Scientist: A tryptophan with a proline right after it stands out in this site, amid a largely nonpolar helical surface. The target is a bacterial carboxymuconolactone decarboxylase family protein: MNDQQDSGTGTGGWTGGQRAFGDFAPGLAHYTDRVLFDEVWERPGLAKRDRSLITVAALLAGGNIEQLRFHLAFARDNGATEQELIEAITHLAFYAGWPKAMSAMAMAKEVFAAGDGE

The starting design is a 93-residue minibinder: SANYLAELEELFGPMYDEVMDFLDELLMEVMLEKGINPEDFDVEEIKNSLLHEIKNQFPDITEEQLELLSEFIEFMLDMMKEMLEEAYEEEHH

Structure prediction before any mutation:
């Protein structure tokens, strides 16, 4: 096996891609952890909170409800409150459509009710 | 399940986009008309009205498609009513 990128065994940093895709898609896991989360999310010029809000908006508008499970929780980790996320989804109902927004709200209710690990 | 959209897309196939766009138009009208006072928001009455409009617009819709859509509509309306109730209580405290 070519191990030029440590095949998803990155050191010191994000590990979610490795945990989700490591055995099946080591290249994707590497790009997810080292490029997306360790680099793009860490770039100055836009705070992580704002990055989370626009990520949630993009997923909602695309109807990508399953990915919202992670990103609603991650938005809280990045400083968006549950109330702010509910307001964002409410706002987007008028722009992305009520079916998508209500599906996102249902996911938010599920994520927030599960209790975070705080 | 929180992801009705995936189930609806699979069951409706090529009709999915048109049905969802029409439903969005109807839901927007509901919120603009009834979104001020949650006591005016009767989920069962609104659901039946929306289903009637959808059957008229899409006469080839199957019973299985209508059943799933009815579940989704009720789910959405219940959530919309909860949102209105919370906003109303905050305003009237």
């Amino acid at each position: 096996m070519n191990d030029q990128q440590d095949s998803g065994t990155g050191t010191g940093g994000w590990t979610g891609g490795q945990r989700a895709f490591g055995d099946f898609a080591p290249g994707l896991a590497h790009y997810t952890d080292r490029v997306l989360f360790d680099e793009v999310w860490e770039r100055p010029g836009l705070a992580k909170r704002d990055r989370s809000l626009i990520t949630v908006a993009a997923l909602l508008a695309g109807g990508n409800i399953e990915q919202l499970r992670f990103h609603l929780a991650f938005a809280r980790d990045n400083g968006a409150t549950e109330q702010e996320l509910i307001e964002a989804i409410t706002h987007l109902a008028f722009y992305a459509g009520w079916p998508k927004a209500m599906s996102a709200m249902a996911m938010a209710k599920e994520v927030f009710a599960a209790g975070d690990g705080e | 399940s929180a992801n009705y959209l995936a189930e609806l897309e699979e069951l409706f196939g090529p009709m999915y986009d048109e049905v969802m766009d029409f439903l969005d138009e109807l839901l927007m009208e509901v919120m603009l008309e009834k979104g001020i006072n949650p006591e005016d928001f009767d989920v069962e009455e609104i659901k039946n009205s929306l289903l009637h409009e959808i059957k008229n617009q899409f006469p080839d819709i199957t019973e299985e498609q209508l059943e799933l859509l009815s579940e989704f509509i009720e789910f959405m309306l219940d959530m919309m009513k909860e949102m209105l109730e919370e906003a109303y209580e905050e305003e009237h405290h």

Colleague: Every structure and binding outcome here is computed, and none is measured. In the starting model, the binder's second and fourth helices gather around the target's Trp98 and Pro99, while its N-terminal end reaches the target's Ile65.

Scientist: The binder's Phe75, in the fourth helix, rests on the target's Ala106. After p.Phe75Tyr, does predicted binding go down?

Colleague: No, it stays about level. The tyrosine ring still lies against Ala106, and its hydroxyl seems to add nothing useful. We keep the starting design.

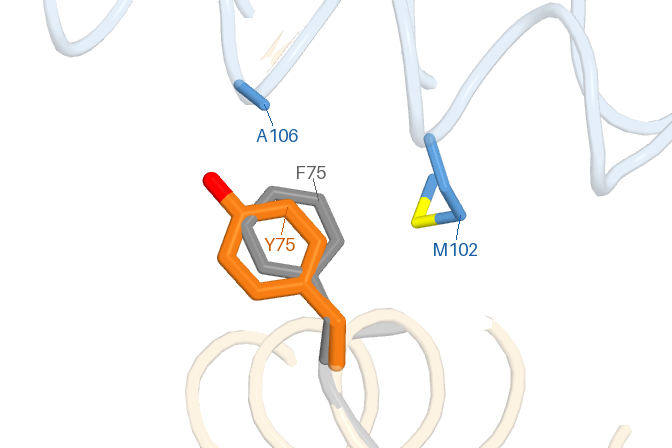
p.Phe75Tyr near the target's Met102 and Ala106, with the old side chain gray, the new one orange and target residues blue. Dashes in these pictures mark polar contacts in a single prediction; only those that persist from model to model count as bonds in the text.

Scientist: Leu5, in the binder's first helix, touches the target's Ile65, Lys100 and Ser103. Would the p.Leu5Ile variant bind more weakly or more strongly?

Colleague: Far more weakly, the prediction says. Isoleucine keeps Ile65 and Ser103 and reaches the target's Gly63, but loses Lys100. It is just as nonpolar as leucine, so branching close to the backbone probably gives it a less suitable shape.

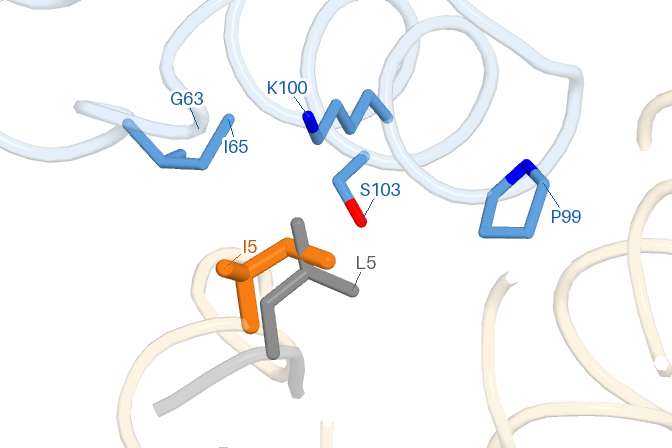
p.Leu5Ile among the target's Gly63, Ile65, Pro99, Lys100 and Ser103.

Scientist: At that same binder leucine, does p.Leu5Lys outperform the starting design?

Colleague: No, it is predicted to underperform badly, and the model cannot settle on a reliable binding position. A positive charge between the target's oily Ile65 and its positive Lys100 is plausibly unwelcome. Leucine stays.

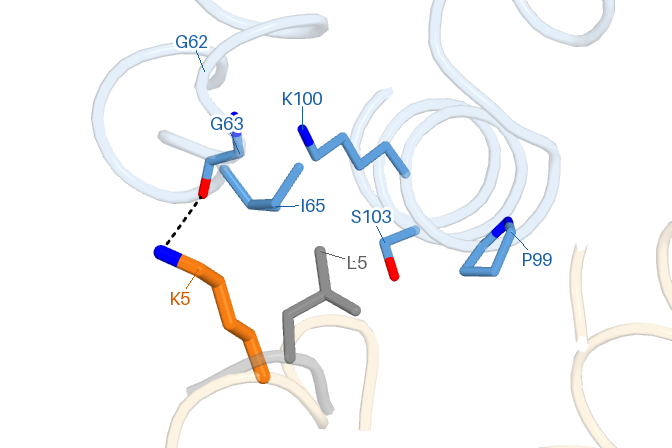
p.Leu5Lys with the target's Gly63, Ile65, Lys100 and nearby residues.

Scientist: Met76, in the binder's fourth helix, lies against the target's Pro99 and Met102. Suppose we swap in p.Met76Ala. Is that an upgrade?

Colleague: Yes, a predicted upgrade. Alanine touches only Met102, but the binder's Met20 now reaches Pro99, and its Phe75 reaches the target's Ser103. Removing bulk may let the surrounding helices settle against the target. This becomes the best design so far.

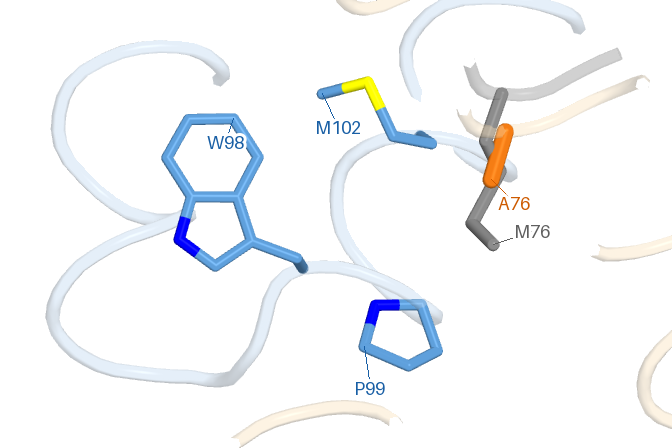
p.Met76Ala beside the target's Trp98, Pro99 and Met102.

Scientist: Asp24, in the binder's second helix, touches the target's Gly97 and Pro99 and hydrogen-bonds to the backbone of its Trp98. Tell me whether p.Asp24Met affects binding.

Colleague: It seems to: predicted binding weakens sharply, and no dependable arrangement of the complex emerges. A carboxylate can accept a hydrogen bond from a backbone NH, which methionine does poorly. That bond may fix the helix in place, so aspartate stays.

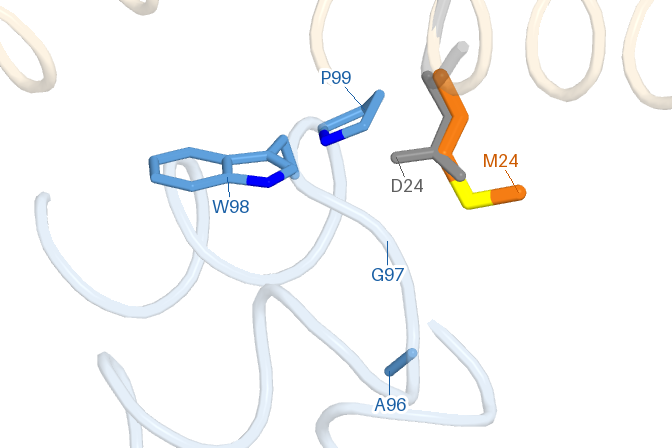
p.Asp24Met next to the target's Ala96, Gly97, Trp98 and Pro99.

Scientist: Next door, the binder's Leu23 also meets the target's Pro99. Does predicted binding drop after p.Leu23Phe?

Colleague: Yes, steeply. Phenylalanine still touches Pro99, so the contacts don't explain it. Perhaps the rigid ring crowds the binder residues gathered around that proline.

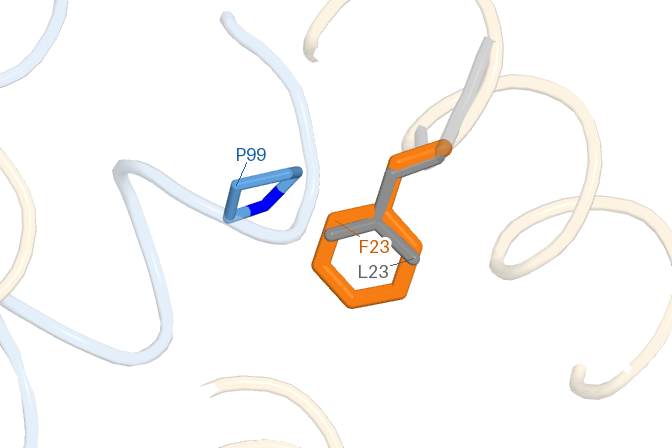
p.Leu23Phe facing the target's Pro99.

Scientist: Leu8, in the binder's first helix, has no lasting contact with the target. Would p.Leu8Phe bind more weakly or more strongly than the best design so far?

Colleague: More strongly, going by the prediction, although phenylalanine makes no lasting contact either. The binder's Ala2 gains the target's Met107 and Glu110, and its Asn3 gains Ile65. Meanwhile, binder residues Leu27, Phe75 and Met79 lose the target's Pro99, Ser103 and Ala106, respectively. The ring may act indirectly, repositioning the binder's N-terminal end. We carry it forward together with p.Met76Ala.

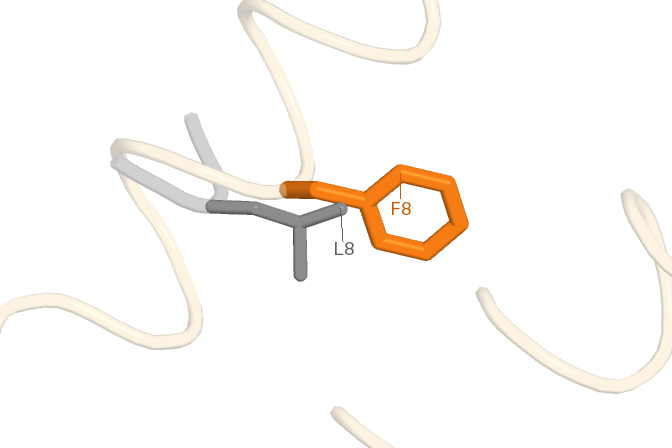
p.Leu8Phe, with no target residue close enough to be drawn.

Scientist: The binder's Leu5 now nestles among the target's Gly63, Ile65, Pro99, Lys100 and Ser103. Does p.Leu5Asp outperform the best design so far?

Colleague: No, it underperforms in the prediction. Aspartate keeps Ile65 and forms a backbone hydrogen bond with Ser103, but gives up the rest, with no salt bridge to Lys100. Taken with isoleucine and lysine, this suggests the spot wants both leucine's shape and its nonpolar character.

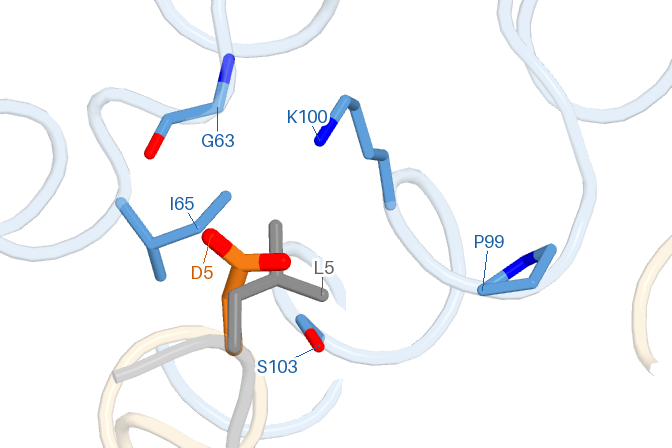
p.Leu5Asp among the target's Gly63, Ile65, Pro99, Lys100 and Ser103.

Scientist: Phe72, in the binder's fourth helix, covers the target's Pro99 and Met102. Would p.Phe72Leu be an upgrade?

Colleague: No, a large predicted downgrade. Leucine touches both residues, and the binder's Tyr4 and Phe75 even gain the target's Ser103 and Met102, respectively. However, the binder's Leu5 loses Pro99. A broad aromatic face may fit the proline better and support its neighbors, though the contacts alone hardly explain so large a drop.

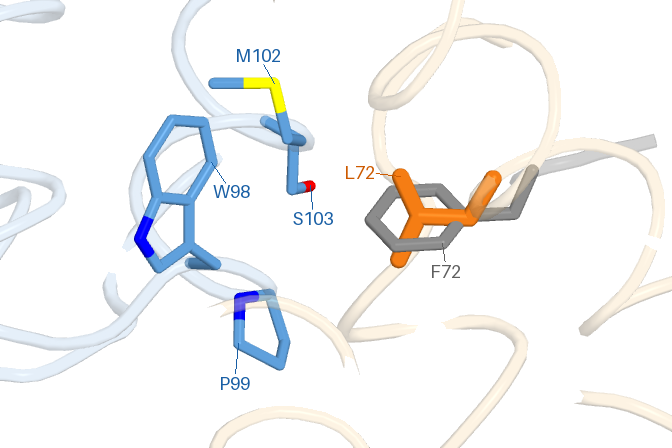
p.Phe72Leu with the target's Trp98, Pro99, Met102 and Ser103.

Scientist: Glu90, late in the binder's fourth helix, makes no consistent target contact. Does p.Glu90Gln affect binding?

Colleague: It doesn't appear to in the model. Glutamine stays clear of the target too, although the binder's Phe72 picks up the target's Ser103. This charge probably sits too far away to matter, and the mutation is not kept.

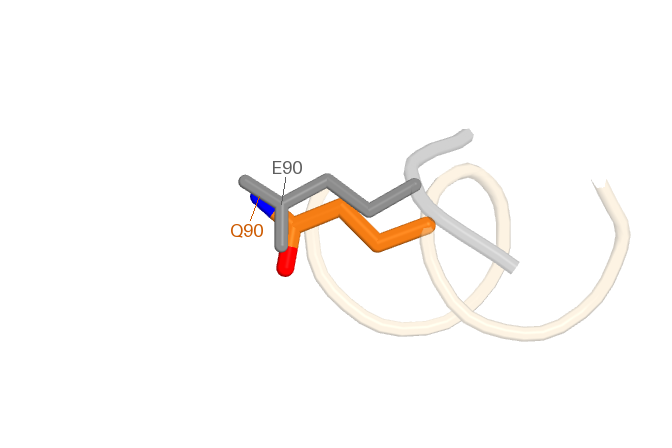
p.Glu90Gln, with no target residue within drawing range.

Scientist: The binder's Met83, in the same helix, now touches only the target's Thr90. After p.Met83Val, does binding go down?

Colleague: No, it is predicted to hold level. Valine reaches Thr90 as well, so a short nonpolar side chain seems sufficient at this edge. Without a gain, methionine stays.

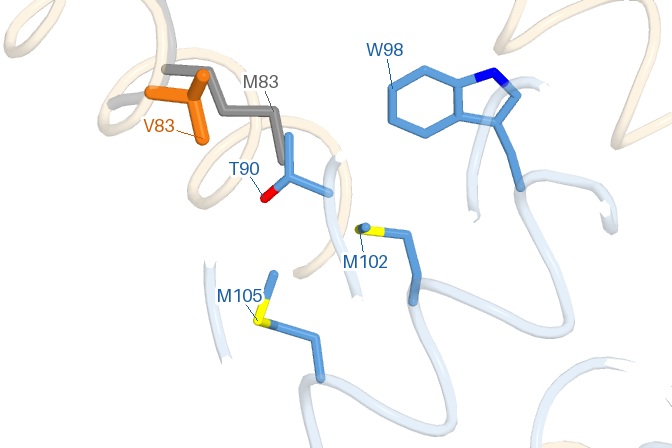
p.Met83Val near the target's Thr90, Trp98, Met102 and Met105.

Scientist: Met28, in the binder's second helix, leans on the target's Phe94 and Trp98. Would p.Met28Ile be weaker or stronger?

Colleague: Weaker, by the prediction. Isoleucine loses Phe94 and only grazes Trp98, and the binder's Met20 slips off the target's Pro99. Methionine's long, flexible chain probably reaches aromatic surfaces that a shorter, branched one cannot.

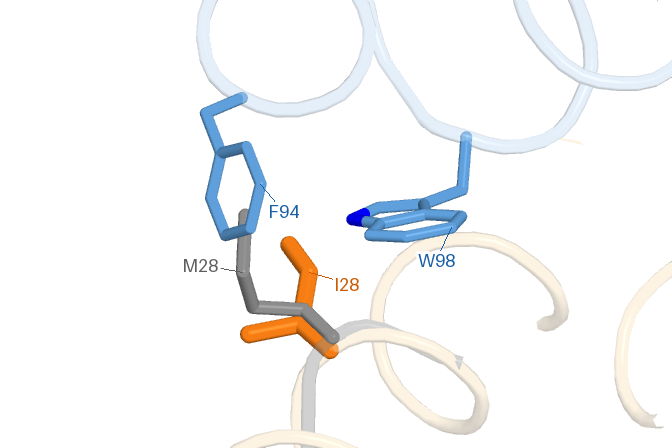
p.Met28Ile facing the target's Phe94 and Trp98.

Scientist: Asn3, in the binder's opening loop, touches the target's Ile65. Does p.Asn3Asp outperform the best design so far?

Colleague: No, they are predicted to perform alike. Aspartate keeps Ile65 and hydrogen-bonds to the backbone of the target's Glu66, while the binder's Phe72 gains the target's Ser103. But it also brings a negative charge close to that glutamate, which may cancel the benefit. Asparagine stays.

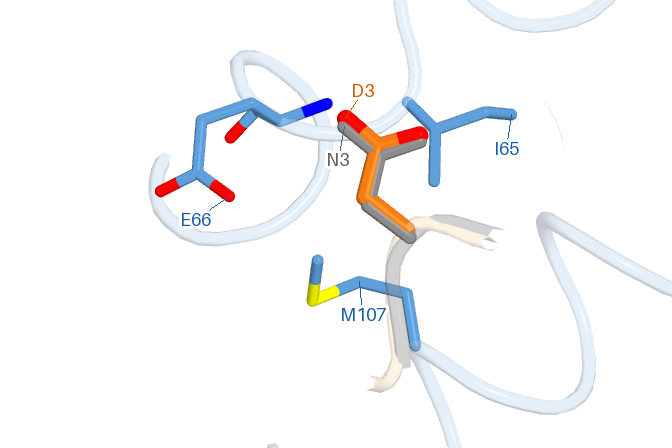
p.Asn3Asp beside the target's Ile65, Glu66 and Met107.

Scientist: The binder's Met31, a helical turn beyond Met28, also lies on the target's Phe94 and Trp98. Suppose we swap in p.Met31Ile. Is that an upgrade?

Colleague: No, more of a wash in the prediction, so it is not kept. Here isoleucine holds on to both rings, which suggests this position needs less reach than position 28 does.

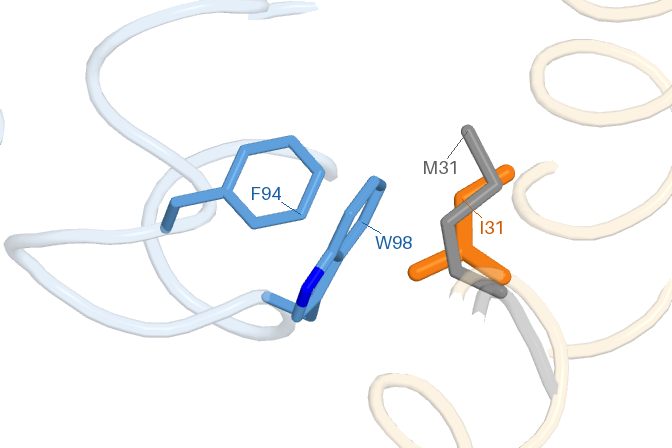
p.Met31Ile facing the target's Phe94 and Trp98.

Scientist: The binder's Phe75 now spans the target's Met105 and Ala106. Tell me whether p.Phe75Met affects binding.

Colleague: It seems to: modelled binding weakens. Methionine keeps Ala106 but loses Met105, and the binder's Met20 parts from the target's Pro99. Since tyrosine was tolerated earlier, a flat aromatic ring is probably what suits this stretch of target helix.

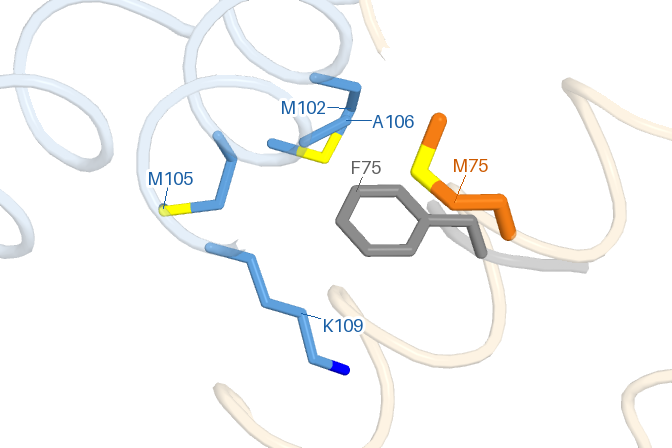
p.Phe75Met with the target's Met102, Met105, Ala106 and Lys109.

Scientist: Ala2, in the binder's opening loop, touches the target's Met107 and Glu110. Does binding fall after p.Ala2Val?

Colleague: No, the prediction stays about level. Valine trades Met107 for the target's Ala106 and adds a backbone hydrogen bond with Glu110. The binder's Ser1 hydrogen-bonds to the target's Glu66, and its Tyr4 and Leu5 form backbone hydrogen bonds with the target's Ser103. Such exposed bonds may merely replace bonds to water. Alanine stays.

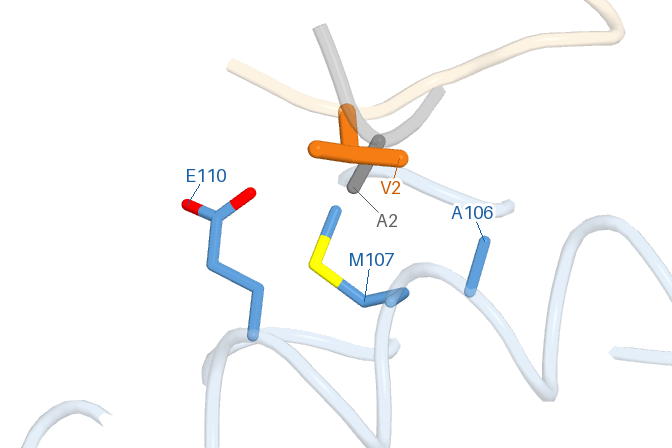
p.Ala2Val beside the target's Ala106, Met107 and Glu110.

Scientist: Met80, in the binder's fourth helix, rests against the target's Trp98. Would p.Met80Ile bind more weakly or more strongly?

Colleague: Probably neither; the predictions are roughly equal. Isoleucine also meets Trp98, so either nonpolar side chain seems able to cover this part of the ring. Methionine stays.

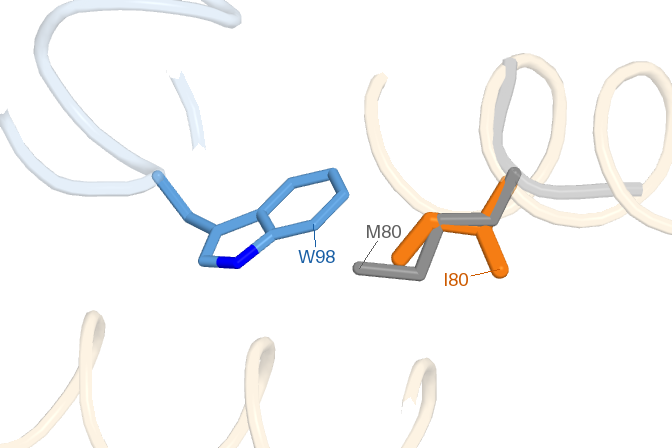
p.Met80Ile against the target's Trp98.

Scientist: Which design comes out best overall?

Colleague: The one carrying p.Leu8Phe/p.Met76Ala. It is predicted to bind far better than the starting design, and its interface is modelled with confidence. Its sequence is: SANYLAEFEELFGPMYDEVMDFLDELLMEVMLEKGINPEDFDVEEIKNSLLHEIKNQFPDITEEQLELLSEFIEFALDMMKEMLEEAYEEEHH

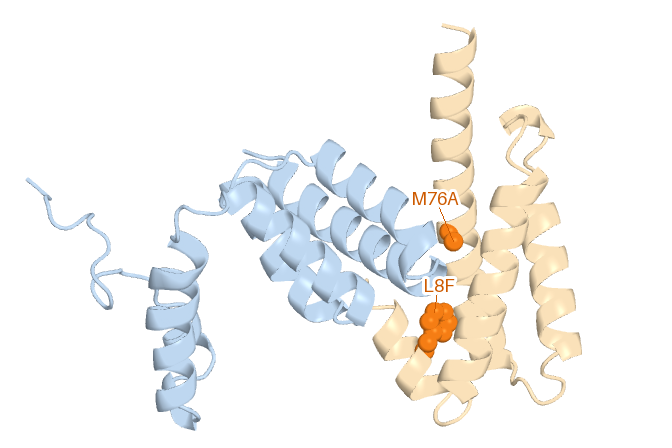
The final complex, with the target pale blue, the binder pale orange and the side chains changed by p.Leu8Phe/p.Met76Ala as orange spheres.

Scientist: So what does this target want from a binder?

Colleague: The predictions favor a closely fitted nonpolar surface around the target's Trp98 and Pro99, with the binder's Asp24 hydrogen-bonding to the backbone there. On the binder, they favor leucine at 5 for the target's Ile65 and Lys100, leucine at 23 and phenylalanine at 72 for its Pro99, long methionine at 28 for its Phe94 and Trp98, and an aromatic ring at 75 over its Ala106. Small alanine at 76 and bulkier phenylalanine at 8 both help, apparently by adjusting how other residues sit.

Binder positions 31, 80 and 83 accept the branched nonpolar replacements tried, and extra hydrogen bonds from the opening loop bring no predicted gain. The predictions argue against charge at 5, isoleucine at 5 or 28, phenylalanine at 23, losing the ring at 72 or 75, and giving up the hydrogen bond at 24.